The binder covers a long, largely hydrophobic face of an ESAT-6-like protein from Nocardia, where helices present aliphatic and aromatic side chains interspersed with polar and charged ones. It is an 83-residue minibinder that lays both of its helices along this surface.

Target sequence: MVDYSRDFAFDIDELDQLISRSDGFIGFLADSLDGINNRIATIQQNWHGSAAVAQEDAYREWASGAAAVIDGLTQMYNAAVTARDAYSQAADTNLRMSGG

Starting binder sequence: MSLKSIFKSPIRAIKKFKESITKFIKFGESAGSDSDDDDDDDDDDLEELLELIKDELEWMRDEIDDFEDLAEELLEIVDKLEV

In silico complex, binder last:
């Protein structure tokens, strides 16, 4: 844990790791959602009865959660980029706080 | 708007989404089992699609679980940066 003796470089590396993994995961999740949506559409064409109705409810809950995750991850990605930009400006303007 | 607040929102959404994945997997397995009555020629295609959905959901759950851990670690970094 770092308190007031900051090591600026390690925080930047971890922010870059978040940015890179967030971008990759958003793409993975979007591809997975598309694939599952297509499979559900196919199943709904041919499946009837109470089990199909129950699956439709589970699908809707899942789809709602997926949309919330995509939205949240996109916001987190933008926030991580903003934090990295702020640190780049601080580093450019005055990185001499390295004594801290 | 604070960076900490922005990071907590997706972590919360991820936890809910992981629960919905588990529910969806359970219903997919039950639906394939419980919908059988007699012989049905479409069963092979439907069962294969349900298995593909289950596999994809399990993969998605594993990936998002790993990302949740990363996001929580990075929230701690963002929290330290707020001085």

All structures and binding outcomes here are predictions, with no laboratory measurement behind them. Each variant is made from the best design so far and compared with it.

## Tryptophan 59

What does W59I do in the binder's second helix? Predicted binding is about the same, and the change is not kept. The tryptophan rests against target F28, which the smaller isoleucine only grazes. Contacts with target R21 and D11 also drop away elsewhere. The pairing of aromatic rings at this spot appears dispensable.

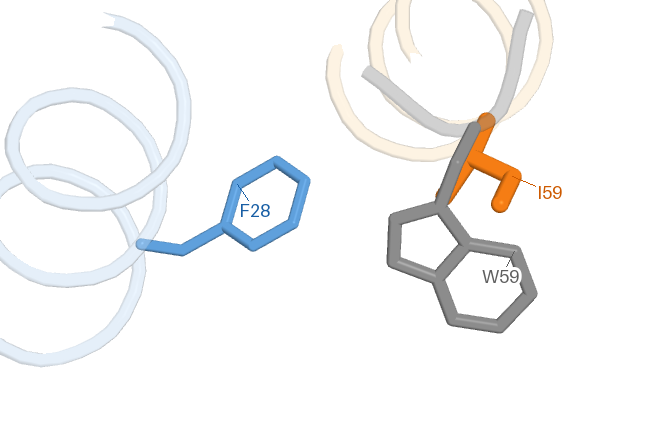
W59I beside target F28, with the old side chain in gray, the new one in orange and target residues in blue. Dashes in these pictures mark polar contacts in a single prediction; the description keeps to bonds found in a majority of the models.

## Leucine at 56

How does E56L, a turn earlier on that helix, fare? It is predicted to bind worse and is dropped. The glutamate hydrogen-bonds to target S32 and lies against target I36. Leucine cannot make that bond, so lost polarity may be the cost, but its modelled position is too uncertain to show what it does instead.

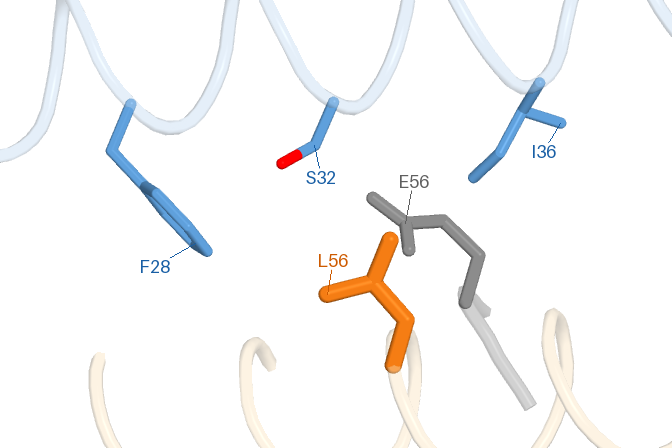
E56L with target F28, S32 and I36.

## Along the second helix

What comes of L46I+F67E+E73R? Predicted binding is stronger, and this becomes the best design so far. Binder F67 spreads across target L18, R21, S22, F25, L73 and M76. Glutamate keeps only S22, F25 and L73 from that patch, but adds a hydrogen bond to S22.

Where binder E73 has no lasting contact, arginine reaches target L18 and forms a salt bridge with target E14. Binder residue 46 shifts from target I43 to W47, and binder A71 meets target M76. The new polar pairings plausibly help, though no single change can take the credit.

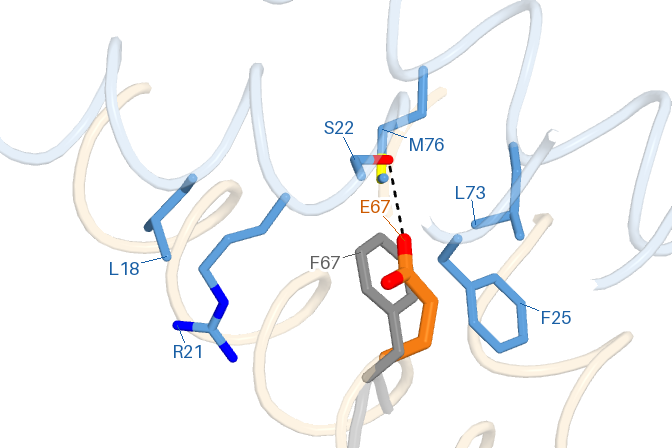
F67E among target L18, R21, S22, F25, L73 and M76.

## Tyrosine at 63

What happens when E63Y puts a ring beside target F25 and F28? The predicted effect is negative, so glutamate stays. Tyrosine keeps both aromatic neighbours, adds target L29 and hydrogen-bonds to the backbone of F25. However, binder I64 loses its contact with F25, and binder E67 its hydrogen bond to target S22. The ring may gain its contacts at the expense of nearby residues.

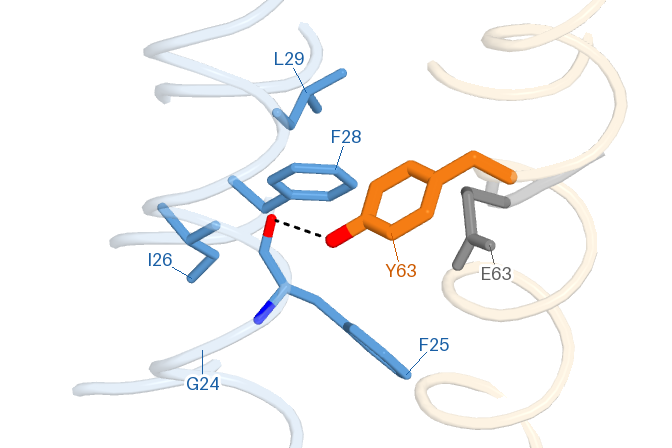
E63Y with target F25, F28 and L29.

## Positions 67 and 78

How does the second helix respond to E67L+V78H? Predicted binding is far weaker, and neither change is kept. Leucine at 67 touches target R21, L73 and M76, giving up target F25 and the hydrogen bond to S22. Binder V78 just brushes target Y87, while histidine finds no steady partner. On the first helix, F7 gains target L18 but loses A79 and A80. A preference for a polar residue at 67 would fit, but the histidine could also be responsible.

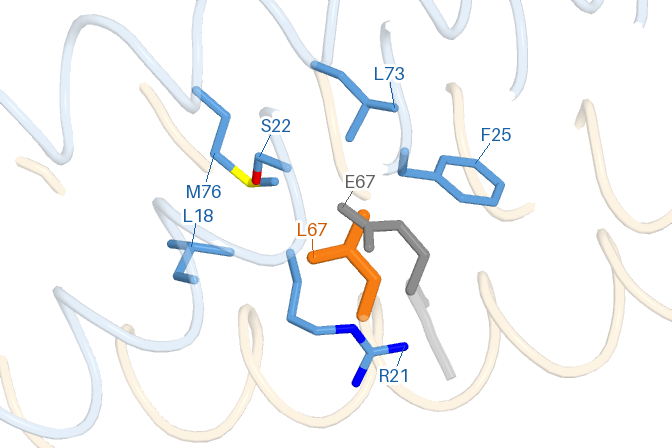
E67L among target R21, S22, F25, L73 and M76.

## Lysine 80

What does K80F do near the binder's C-terminus? Predicted binding hardly moves, and lysine is retained. Its salt bridge with target D11 gives way to ring contacts with target F8 and F10, while binder I77 moves from target E14 to F10. The hydrophobic gain may roughly offset the lost charge pair.

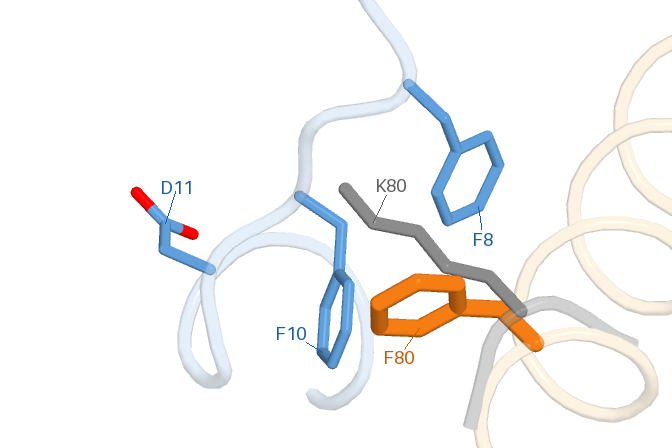
K80F with target F8, F10 and D11.

## Changes on both helices

What follows from I6V+I21E+L50V? This variant is predicted to bind worse and is set aside. On the first helix, valine at 6 keeps target Q75 and adds A79, while glutamate at 21 presses against target W62, which isoleucine only skims. On the second, L50 lies against target I43 and W47, whereas valine scarcely reaches I43. A charge against the tryptophan or thinner hydrophobic cover could each be costly, and their effects cannot be separated here.

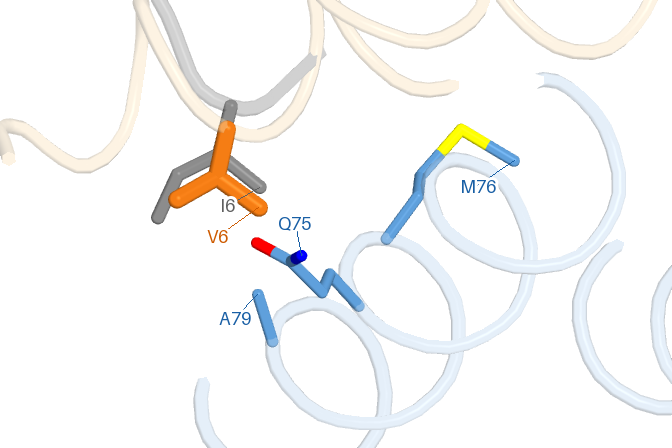
I6V with target Q75, M76 and A79.

## Tyrosine at 64

How does I64Y fare in the middle of the second helix? The predicted effect is strongly negative, and the change is discarded. Isoleucine sits against target F25, but the tyrosine cannot be placed reliably. It may be too bulky for this space, though there are no dependable new contacts to confirm that.

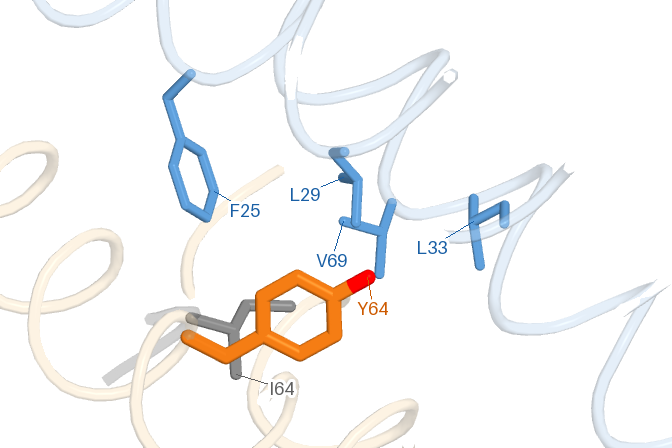
I64Y with target F25, L29, L33 and V69.

## Aspartate at 56

Does shortening an acid with E56D matter? Predicted binding is essentially unchanged, so the best design so far stands. In that design, E56 touches target I36 and forms a salt bridge with target R39, and aspartate does both too. Farther along, binder E67 loses its hydrogen bond to target S22. Taken with the earlier leucine, this suggests that charge or polarity matters more than length at 56.

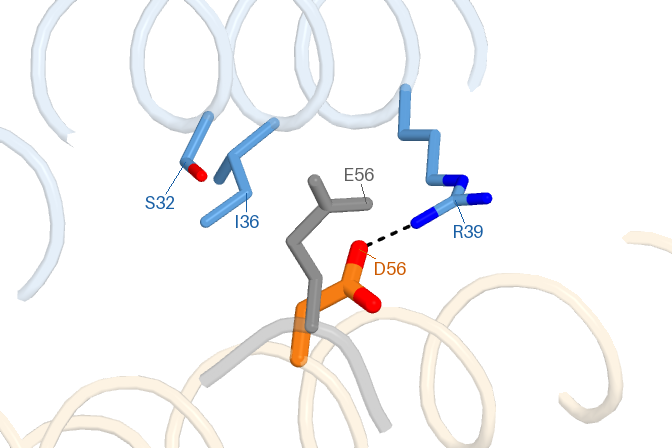
E56D with target S32, I36 and R39.

## Positions 56 and 63

What about the combination E56D+E63K? It is predicted to bind better, and both changes are carried forward. Aspartate again keeps target I36 and R39, and lysine lies along target F25 and F28 as glutamate does. The differences are elsewhere: binder E67 and D69 form salt bridges with target R21, and binder M60 reaches target F28, although E67 loses its bond to target S22.

Since E56D alone is neutral, E63K appears to make the difference, at least alongside aspartate. Reversing a charge in this acidic stretch may help its neighbours pair with target R21.

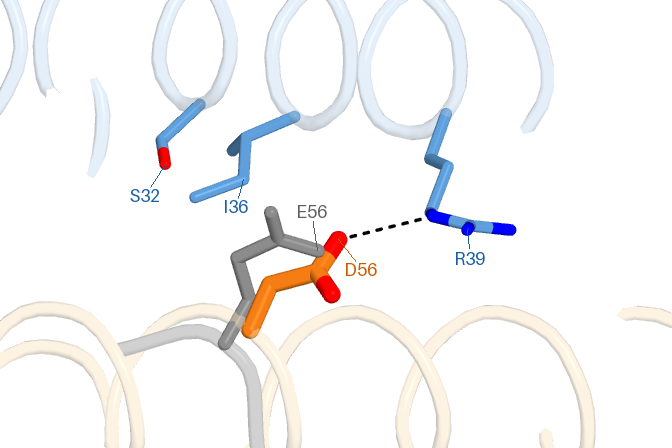
E56D, from the E56D+E63K variant, with target S32, I36 and R39.

## Threonine at 64

What does the smaller, more polar side chain of I64T bring? The predicted effect is positive, and the change is kept. Threonine touches target F25 just as isoleucine does. Binder F17 gains target L29, the backbone of binder L52 hydrogen-bonds to target R39, and binder E67 trades its salt bridge with target R21 for the bond to S22. Binder P10 and A13 lose some contact. Given the tyrosine result, a compact residue here may let the helices settle more comfortably.

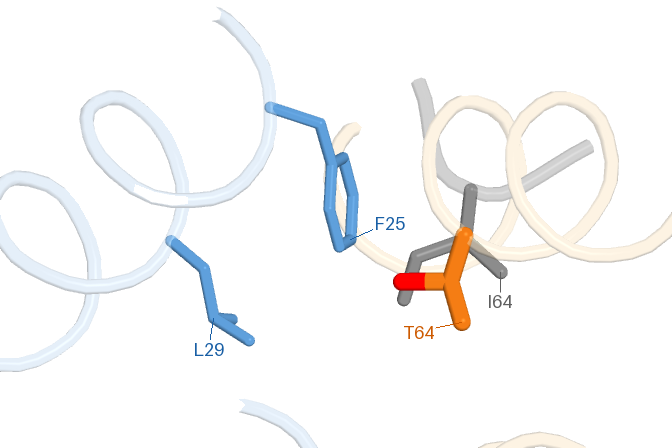
I64T with target F25 and L29.

## Leucine 70

How does another threonine, L70T, fare farther along the helix? Predicted binding is stronger, making this the best design so far. Leucine touches target L18, R21 and S22, while threonine touches only L18. Binder P10 and A13 regain target L73 and V69, respectively, but binder K80 loses its salt bridge and L52 its backbone hydrogen bond. A small polar residue may suit the neighbourhood of target R21 and S22, though the contacts alone do not explain the gain.

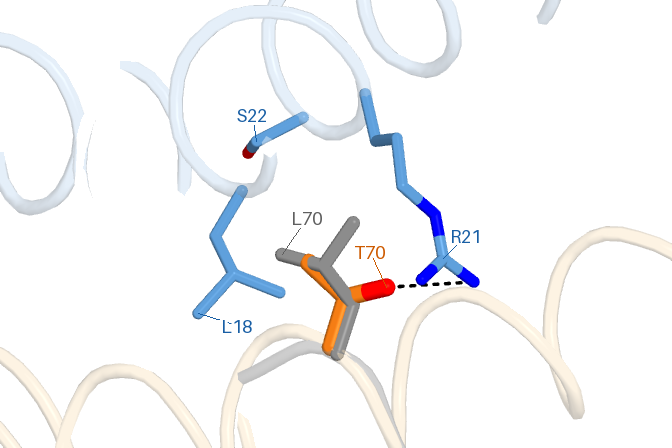
L70T with target L18, R21 and S22.

## Positions 20, 74 and 81

What is the result of S20K+L74I+L81M? The predicted effect is neutral, and none is adopted. On the first helix, lysine at 20 keeps target E61 but loses W62. On the second, isoleucine at 74 adds target L15 to L18 and M76. Methionine at 81 adds target F8 to D11 and Y87, but lacks leucine's backbone hydrogen bond to Y87. These small gains and losses may cancel.

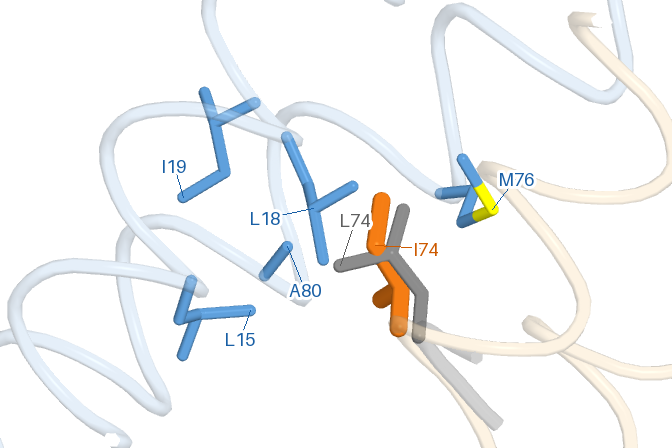
L74I with target L15, L18 and M76.

## Leucine 81

What does L81M do alone? It is predicted to bind about equally well, and leucine stays. Methionine holds on to target Y87 and reaches target L15 and A83, giving up target D11 and the backbone hydrogen bond. This end of the binder seems able to accommodate either hydrophobic side chain.

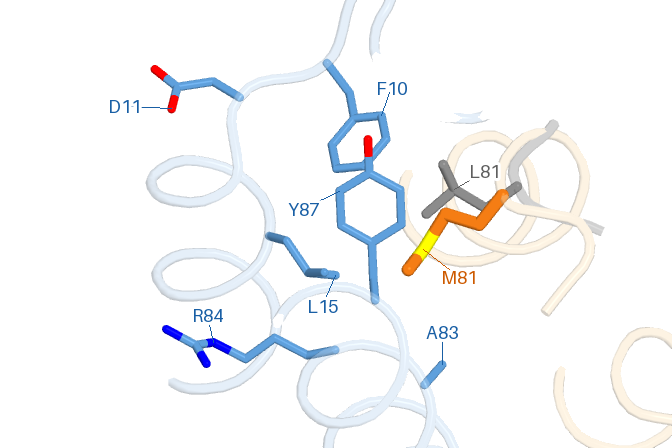
L81M with target D11, L15, A83 and Y87.

## Positions 13 and 81

And the pair A13G+L81M? Predicted binding stays level, so neither is carried forward. Methionine makes the same contacts as it does alone. On the first helix, A13 nestles against target A68 and V69, while glycine only just reaches V69. Glycine generally destabilizes helices, yet losing this methyl group has no evident cost here.

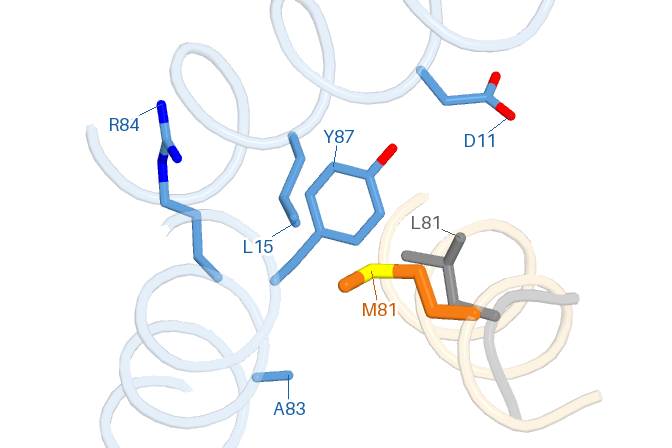
L81M, from the A13G+L81M variant, with target D11, L15, A83 and Y87.

## Positions 57, 74 and 77

How do the larger side chains of L57F+L74F+I77M fare on the second helix? The variant is predicted to bind far worse and is dropped. Phenylalanine at 57 keeps target I36 and W62. At 74 it extends beyond target L18 and M76 to L15, I19 and A80, and methionine at 77 spreads from target E14 to F10, D11 and L15.

Meanwhile, binder I6, F24 and L49 lose target Q75, W62 and R39, respectively. The added bulk may disturb the fit along the interface, though no one change can be blamed.

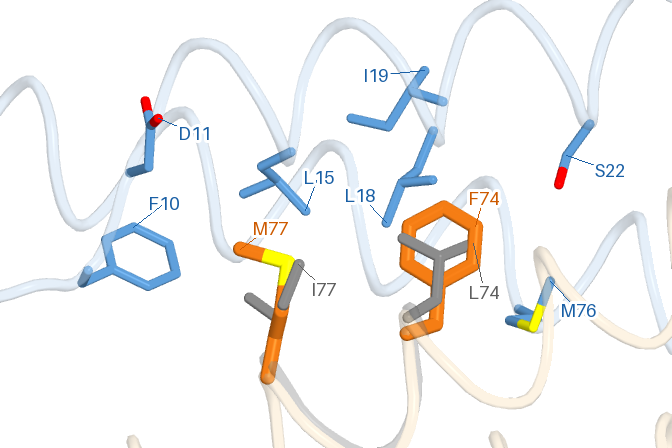
L74F+I77M with target F10, D11, L15, L18, I19 and M76.

## Glutamine at 74

What happens when L74Q makes a hydrophobic position polar? Predicted binding is much the same, and leucine is retained. Glutamine keeps target L18, exchanges target M76 for L15, and hydrogen-bonds to target S22 and the backbone of L18. Binder K80 regains its salt bridge, while some first-helix contacts slip. The new bonds may only just repay the cost of taking an amide out of water.

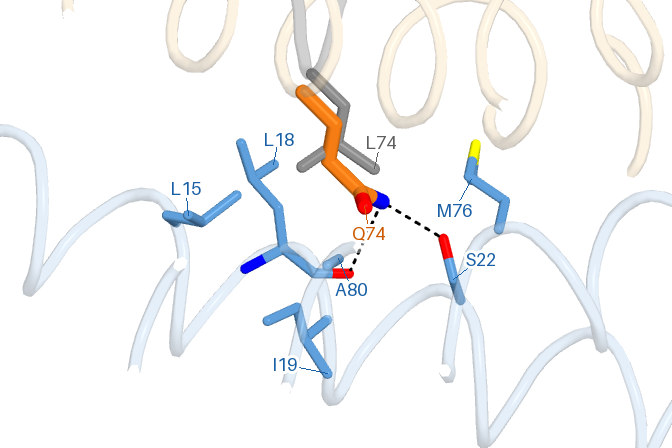
L74Q with target L15, L18, S22 and M76.

## Serine 20

What does S20K do by itself? There is no clear predicted effect, and serine stays. Serine touches target E61 and W62, whereas lysine touches only E61 and forms no salt bridge with it. A distant bridge appears between binder K80 and target D11, to no evident benefit. Placing opposite charges side by side does not ensure that they pair.

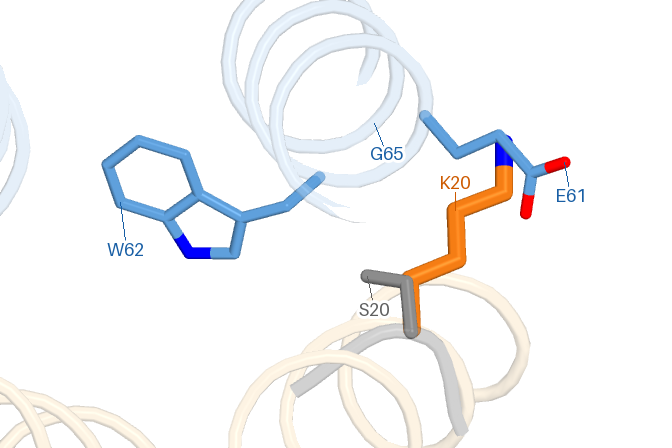
S20K with target E61, W62 and G65.

## What this target wants

The best design overall carries L46I+E56D+E63K+I64T+F67E+L70T+E73R, all on the second helix. Its predicted binding is far stronger than that of the start, and its interface is modelled with confidence.

Final binder sequence: MSLKSIFKSPIRAIKKFKESITKFIKFGESAGSDSDDDDDDDDDDIEELLELIKDDLEWMRDKTDDEEDTAERLLEIVDKLEV

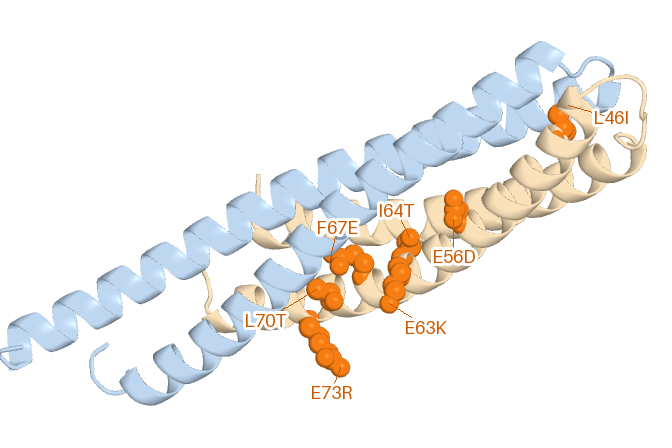
The whole final complex, with the target in pale blue, the binder in pale orange and side chains that differ from the start as orange spheres.

The predictions favor a long hydrophobic contact surface. On the binder's first helix, F7 and P10 cover the area around target M76, while F17 and F24 flank target W62. On the second, L49, L50, I53, L57 and M60 cover the target from F28 to W47, L74 meets target L18 and M76, and L81 meets target Y87. Many of these positions are never varied, so their importance is inferred from contacts.

Around target E14 to F28, the predictions favor a more polar binder surface: lysine at 63, compact threonines at 64 and 70, glutamate at 67 and arginine at 73. Only the threonines are tested singly. At 56, near target S32 and R39, either acid serves. Binder positions 13, 20, 59, 80 and 81 tolerate the alternatives tried, and 74 accepts isoleucine or glutamine.

The predictions disfavor tyrosine at 63 or 64 and leucine at 56, as well as the combinations E67L+V78H, I6V+I21E+L50V and L57F+L74F+I77M. Overall, they favor keeping the hydrophobic cover and matching the target's polar groups, while avoiding bulk that adds local contacts at the expense of the fit elsewhere.